# Design review: a minibinder against a bacterial DNA-binding response regulator

The starting design was an 87-residue minibinder that sat against a bacterial DNA-binding response regulator, pairing one of its strands with the target's backbone and laying a helix alongside.

Target sequence: MLLDLGLPDLDGITVIKRIREWSQVPIIVLSVREREDDKVAALDAGADDYLSKPFGVGELLARIRAALRRSLQEIPEPLFISNDLQVDLTSRRVTVGGIEIALTPTEYDILRLLVVHAGKVLIHRQILKQVWGSAYLEQPHVLRVNISNLRRKLESDPSRPQHIITEPGVGYRLRCAAPAGVPNGA

Starting sequence: QRRLRINHFDFELSSGNRVDIWLISYEDGEDIIILAFRFRRRRGGSADEDDEEEVVRLALAALLSFAGFDEDEEEARRIIRRFLGLQ

Co-folded model of the target and the binder:
């Protein structure tokens, strides 16, 4: 995908924020700027790393590898399967019991985020920020409504969900069931 | 009010998978460079360690061809040329 920002006077922090509205791709900022405020601003905007010049080649390579590895771990497989739920991240196709389920763009964005972090709890603020943006951090009802709609579409019994689990007071988690290759023995 | 320059590279990896690499900087200098990259799998494909290493090599090559480095980075340029088969 060609990323066209179209804004000739856009600053670098805004660029990072714009990318983060739609993508979790690794972002590394390289800069001669030494100010701590610039580093904090870039990282707060969503950069994965910030490297001040001058830097060694070995350091740069290590940070690129780490960012790639973190990205690949967050999407370990293009096809997520848990019981009767299948999510194909490559084709953006969602099926339950072999039947394709139509999701709104917002519903798919939430589900994709949960799939990328399957098994881990995503807090309400993280989901709101990544799906709707910072302006919606005080509007948790839009998240609740969309989770309810997702459950209605994906769960056999939405009142007793088996895929999208509420962690009370914290957030939501996508359950990872078989065929997980490694038993959870903790 | 500084203007941004966006350079986009689209590479096919040995596996047949693809990678996008973006270098975003100001037109009037290279005091800040934003490196972003996106891995794209072929249908039914997967990423492996060879793809990871290839992306790392390509990202570094793109940075050196675009951004320039201090003279202390001369070894980096030499390593990248060796990786890419450039002399």
């Amino acid at each position: 995908m060609l990323l066209d920002l179209g804004l000739p006077d856009l600053d670098g922090i805004t660029v990072i924020k714009r990318i983060r509205e739609w993508s979790q791709v690794p972002i590394i900022v390289l800069s001669v700027r030494e100010r701590e405020d610039d580093k904090v601003a870039a990282l707060d905007a969503g950069a994965d790393d910030y490297l001040s010049k001058p830097f060694g080649v070995g350091e740069l390579l290590a940070r690129i590898r780490a960012a790639l590895r973190r990205s690949l771990q967050e999407i370990p497989e293009p096809l997520f399967i848990s019981n009767d739920l299948q999510v194909d991240l490559t084709s953006r196709r969602v099926t339950v019991g072999g039947i394709e389920i139509a999701l709104t763009p917002t519903e798919y964005d939430i589900l994709r985020l949960l799939v990328v972090h399957a098994g881990k709890v995503l807090i309400h603020r993280q989901i709101l920020k990544q799906v709707w943006g910072s302006a919606y951090l005080e509007q948790p009802h839009v998240l609740r409504v969309n989770i309810s709609n997702l459950r209605r579409k994906l769960e056999s019994d939405p009142s007793r969900p088996q895929h999208i689990i509420t962690e009370p007071g914290v957030g939501y988690r996508l359950r990872c069931a078989a065929p997980a290759g490694v038993p959870n023995g903790a | 009010q500084r203007r941004l320059r966006i350079n986009h590279f689209d590479f096919e990896l040995s596996s047949g998978n693809r990678v996008d690499i973006w270098l975003i900087s100001y037109e009037d200098g290279e005091d800040i460079i934003i490196l972003a990259f996106r891995f794209r799998r072929r249908r039914g494909g997967s990423a492996d360690e060879d793809d990871e290493e290839e992306v790392v090599r390509l990202a570094l090559a793109a940075l050196l061809s675009f951004a320039g480095f201090d003279e202390d980075e001369e070894e980096a340029r030499r390593i990248i040329r060796r990786f890419l088969g450039l002399q």

The binder's third strand made backbone hydrogen bonds from Ile33, Leu35 and Phe37 to target Leu30, Ile28 and Pro26. Its first helix rested on target Leu61, Ile64, Arg65 and Leu68, with binder Glu52 forming a salt bridge to target Arg69. Nothing was measured in a lab: every structure and outcome here was computed.

## Round 1: Ile34Leu

With Ile34Leu, predicted binding weakened. Binder Ile34, on the third strand, had nestled against target Gly12, Val15 and Ile16, and the variant could not be placed reliably. Isoleucine's beta-branched shape favors strands and may have fitted this patch better than leucine. Ile34 stayed.

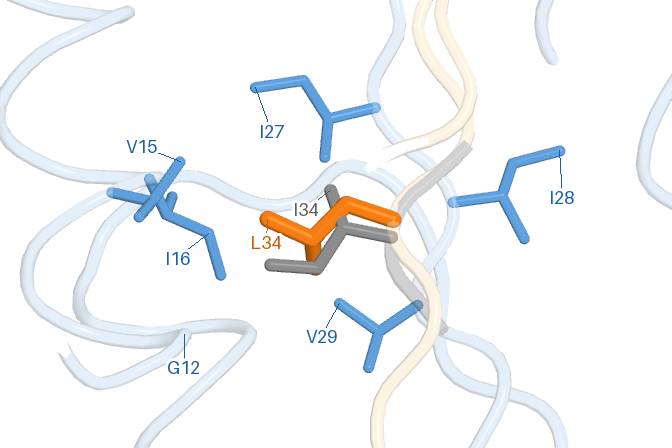
Ile34Leu near target Gly12, Val15 and Ile16, with the old side chain gray, the new one orange and target residues blue. Dashes in these pictures mark polar contacts in a single prediction; some don't hold up in repeat predictions, and the text doesn't count them.

## Round 2: Asp31Gln/Arg38Ile/Leu60Ile

The Asp31Gln/Arg38Ile/Leu60Ile variant was assessed next, and its modelled binding was far weaker than that of the best design so far. Binder Asp31, in a loop, had formed a salt bridge with target Arg33. Arg38 on the third strand had touched target Met1 and Val25, and Leu60 on the first helix had met target Leu61. No dependable pose emerged, the loss could not be assigned to one change, and all three were dropped.

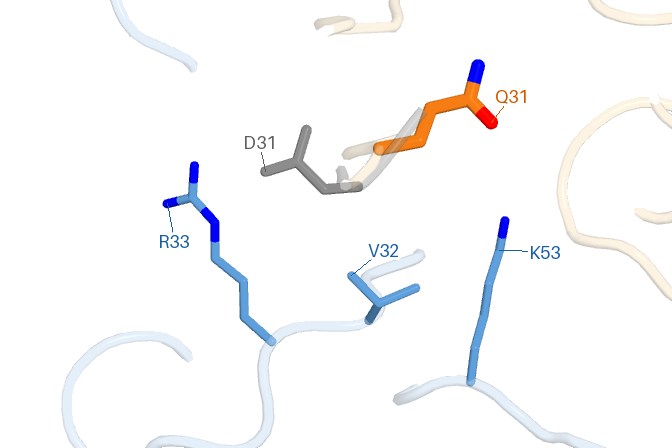
Asp31Gln overlaid on the earlier pose, near target Val32, Arg33 and Lys53.

## Round 3: Ile33Phe

If tested, Ile33Phe would be expected to fall behind the best design so far. Binder Ile33 had paired through its backbone with target Leu30. Phenylalanine can make the same bond, so its bulk may have disturbed the strand pairing, though the variant's placement was too uncertain to tell. Ile33 was retained.

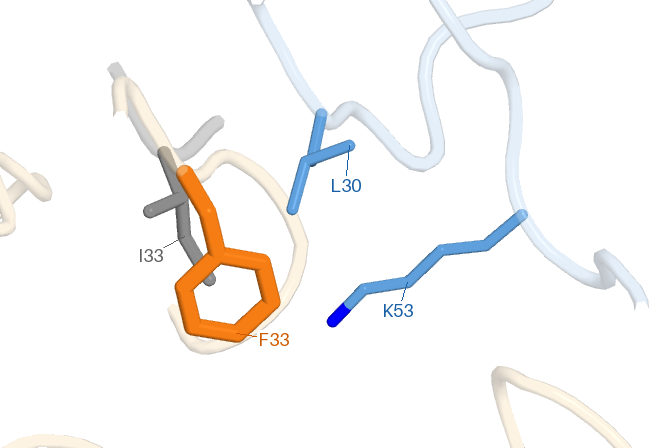
Ile33Phe overlaid on the earlier pose, near target Leu30 and Lys53.

## Round 4: Leu60Pro

Against the best design so far, Leu60Pro was predicted to make a far poorer binder. Binder Leu60 had leaned on target Leu61, and the variant found no convincing position. Proline lacks the backbone hydrogen that a helix relies on, so it probably distorted the first helix as well as removing hydrophobic surface. It was discarded.

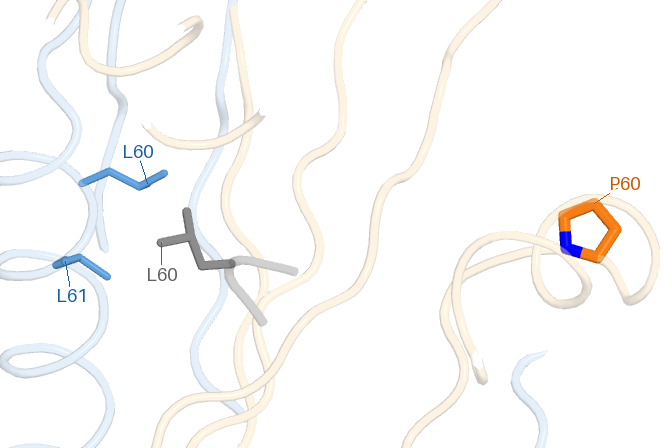
Binder Leu60Pro overlaid on the earlier pose, near target Leu60 and Leu61.

## Round 5: Asp31His

The thing to know about Asp31His was that it weakened the predicted interaction. Binder Asp31 had made backbone hydrogen bonds to target Ser31 and Val32 while pairing its charge with target Arg33. Histidine cannot supply that negative charge, a plausible cause, although there was no reliable pose to check. The starting design remained the best so far.

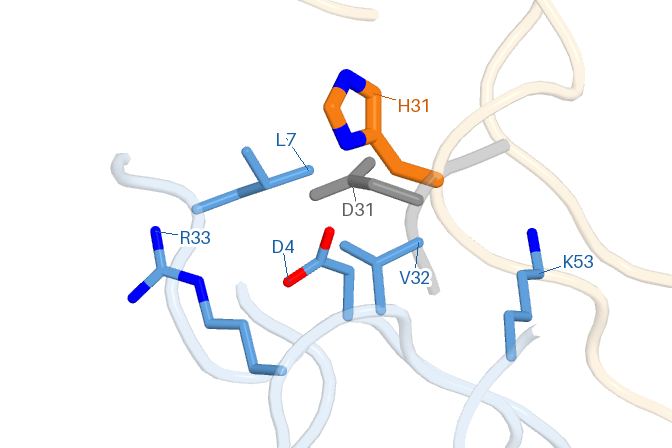
Asp31His near target Val32, Arg33 and Lys53.

## Round 6: Val56Ile

Introducing Val56Ile left computed affinity about unchanged. On the first helix, valine had touched target Leu61, Ile64 and Arg65, whereas isoleucine kept only Arg65. Elsewhere, binder Ile80 reached target Val57 and binder Ile32 eased away from target Ser31. The gains and losses may have cancelled, and the change was not kept.

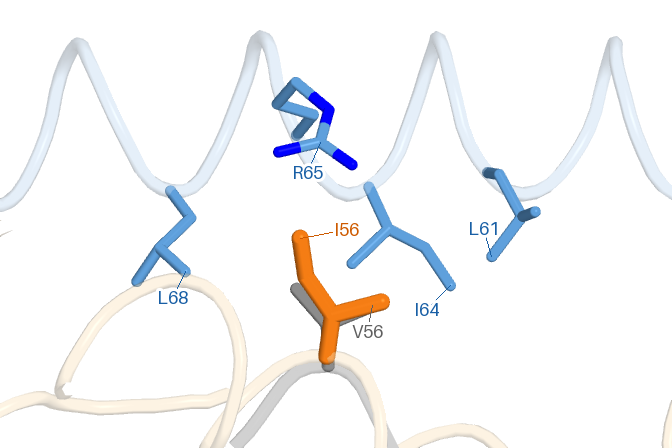
Val56Ile near target Leu61, Ile64, Arg65 and Leu68.

## Round 7: Glu53Asp

With Glu53Asp, predicted binding improved. Glu53 on the binder's first helix had no consistent partner, while aspartate formed a salt bridge with target Arg65. The shorter, less flexible side chain may have held its charge in place more readily. Binder Ile32 again loosened from target Ser31, but Asp53 was carried forward.

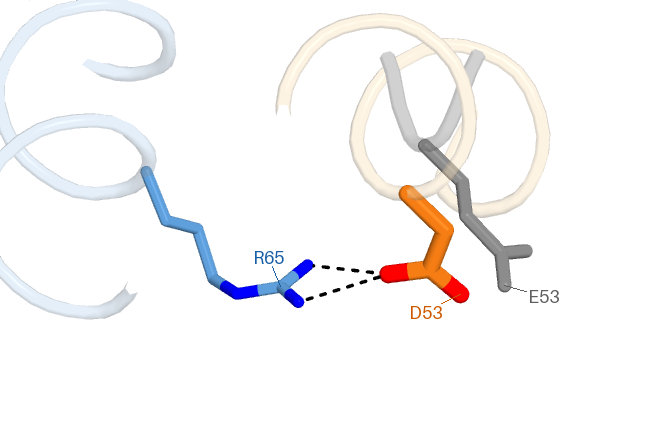
Glu53Asp beside target Arg65.

## Round 8: Asp53Glu/Arg57Glu

For the Asp53Glu/Arg57Glu variant, modelled binding was on par with the best design so far. This time binder Glu53 did bridge to target Arg65, suggesting that the salt bridge mattered more than which acid made it. Position 57, on the same helix, had no lasting target contact before or after, and binder Phe69 gained one with target Phe55. Neither change was adopted.

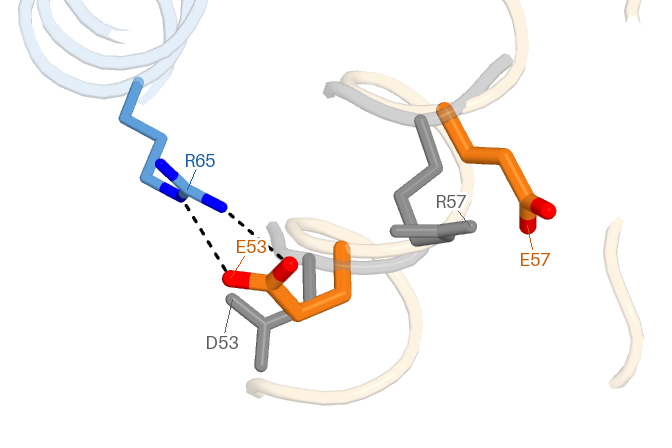
Asp53Glu/Arg57Glu with target Arg65.

## Round 9: Ile32Glu/Val56Ala

In a test, Ile32Glu/Val56Ala would be expected to come out far ahead of the best design so far. On the third strand, Ile32 had only grazed target Val29, Leu30 and Ser31, while glutamate settled against Val29 and Ser31. On the first helix, Ala56 kept target Leu61 and Ile64 but gave up Arg65.

The strand may have seated better, or the small alanine may have eased the fit of the helix. Neither change was tried alone, so neither could take the credit. Both were carried forward.

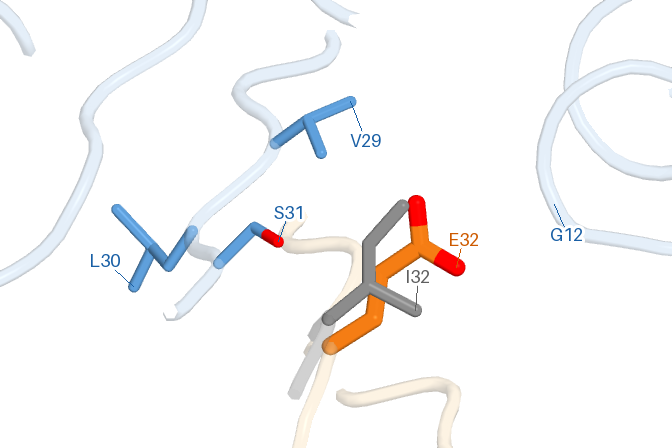
Ile32Glu near target Gly12, Val29, Leu30 and Ser31.

## Round 10: Phe37Lys

Compared with the best design so far, Phe37Lys was predicted to leave a much poorer binder. On the third strand, Phe37 had bonded to the backbone of target Pro26 and set its ring among target Pro26, Ile64 and Leu68. The variant had no trustworthy pose, probably because a flexible, charged side chain suited that hydrophobic patch badly. Phe37 stayed.

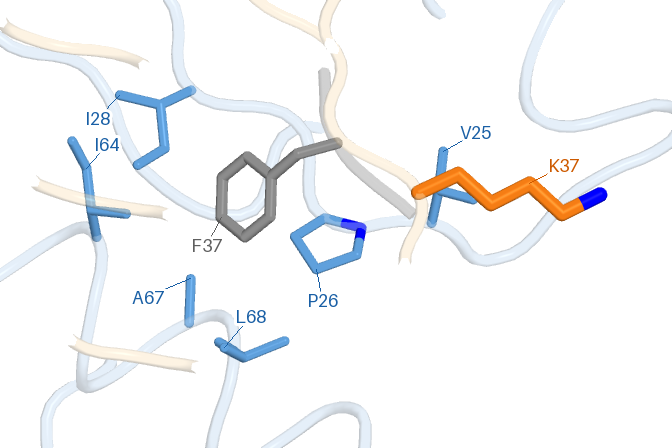
Phe37Lys overlaid on the earlier pose, near target Pro26, Ile64 and Leu68.

## Round 11: Arg38Met

The main point about Arg38Met was that it greatly weakened the computed interaction. Both side chains lay against target Val25 from the third strand, so the contacts did not explain the loss. The change was rejected.

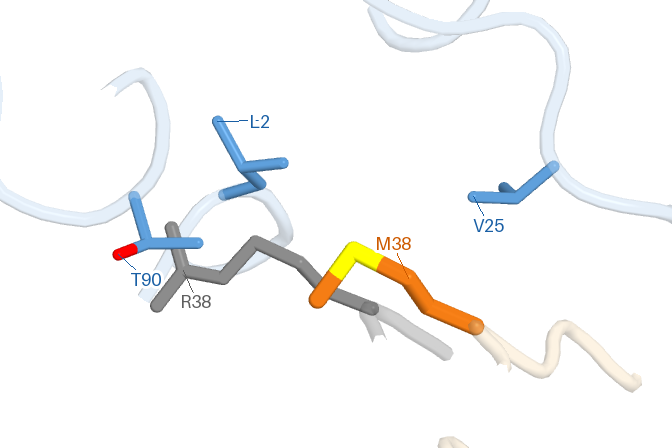
Arg38Met near target Leu2, Val25 and Thr90.

## Round 12: Glu32Tyr

Introducing Glu32Tyr decreased predicted affinity. Tyrosine kept target Ser31, lost Val29, and reached Gly12, hydrogen bonding to its backbone. Binder Arg38 also regained target Met1. Losing the Val29 contact or the negative charge may have outweighed these additions, and Glu32 was retained.

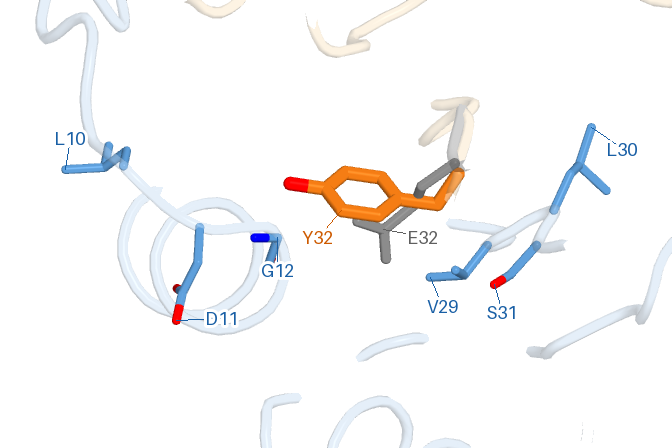
Glu32Tyr near target Gly12, Val29 and Ser31.

## Round 13: His8Arg/Arg38Asp/Leu86Gln

With His8Arg/Arg38Asp/Leu86Gln, modelled binding improved. Asp38 touched target Val25 as arginine had, while binder positions 8, on the first strand, and 86, in a loop, had no stable target contact either way. Binder Glu52 gained contact with target Arg65, but binder Ile6, Leu35 and Phe39 lost target Leu3, Ile64 and Leu68, respectively. These shifts did not clearly account for the gain, and no single change was isolated. All three were carried forward.

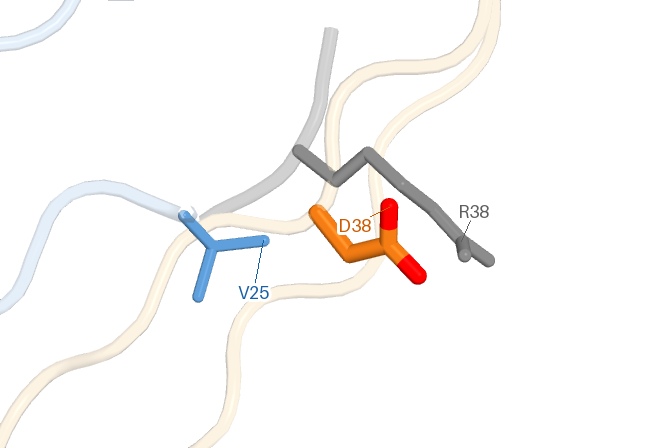
Arg38Asp beside target Val25.

## Round 14: Arg81Glu

When the Arg81Glu variant was assessed, its computed binding was about level with the best design so far. Neither residue engaged the target from this site on the binder's second helix, which probably explained why reversing the charge mattered so little. Arg81 stayed.

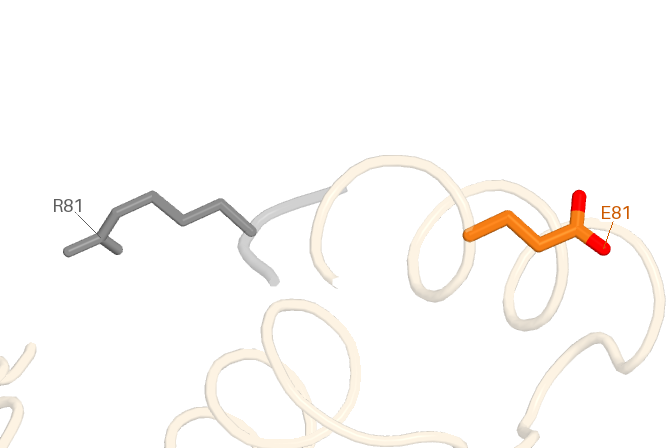
Arg81Glu, with the old binder overlaid on the new pose and no target residue close enough to draw.

## Round 15: Glu32Ser/Leu60Ile

If tested, Glu32Ser/Leu60Ile would be expected to trail the best design so far. Binder Ser32 touched target Ser31 in place of Val29, and binder Ile60 added target Leu60 to the existing Val57 and Leu61 contacts. Binder Tyr26 also met target Asp11, and binder Asp31 recovered its salt bridge with target Arg33. As in round 12, losing Val29 or the charge may have hurt, but so may placing a beta-branched residue at this helix position. Both changes were dropped.

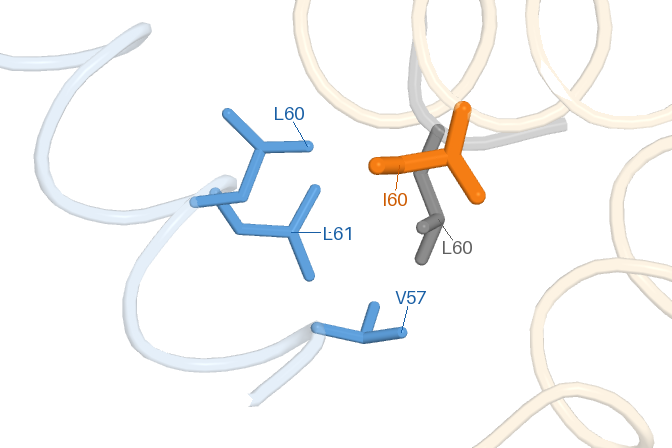
Binder Leu60Ile near target Val57, Leu60 and Leu61.

## Final design: His8Arg/Ile32Glu/Arg38Asp/Glu53Asp/Val56Ala/Leu86Gln

The best design overall came from round 13. It was predicted to bind far better than the start, with a confidently modelled interface.

Final sequence: QRRLRINRFDFELSSGNRVDIWLISYEDGEDEIILAFDFRRRRGGSADEDDEDEVARLALAALLSFAGFDEDEEEARRIIRRFLGQQ

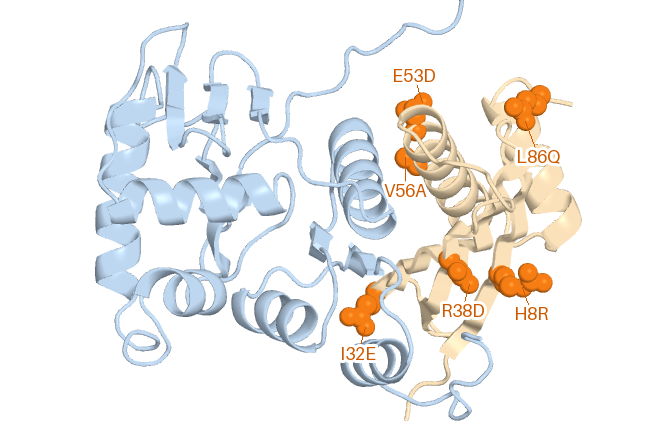
The final complex, with the target pale blue, the binder pale orange and side chains that differ from the start as orange spheres.

## What this target wants from a binder

The predictions favored a binder strand paired with the backbone of target Pro26, Ile28 and Leu30. Along it, they preferred beta-branched isoleucine at binder positions 33 and 34, and the ring of Phe37 against target Pro26, Ile64 and Leu68. At the entry to the strand, acidic Asp31 and Glu32 did best, the latter lying against target Val29.

On the binder's first helix, the favored design had acids at positions 52 and 53 facing target Arg69 and Arg65. A small alanine at 56, which arrived together with Glu32, covered target Leu61 and Ile64, and leucine at 60 covered target Val57 and Leu61.

The predictions argued against proline at binder position 60, lysine at 37, histidine at 31 and aromatic rings at 32 or 33. Position 38 accommodated either charge but fared badly with hydrophobic methionine. Extra contacts alone were a poor guide, since variants that added them could still lose predicted affinity.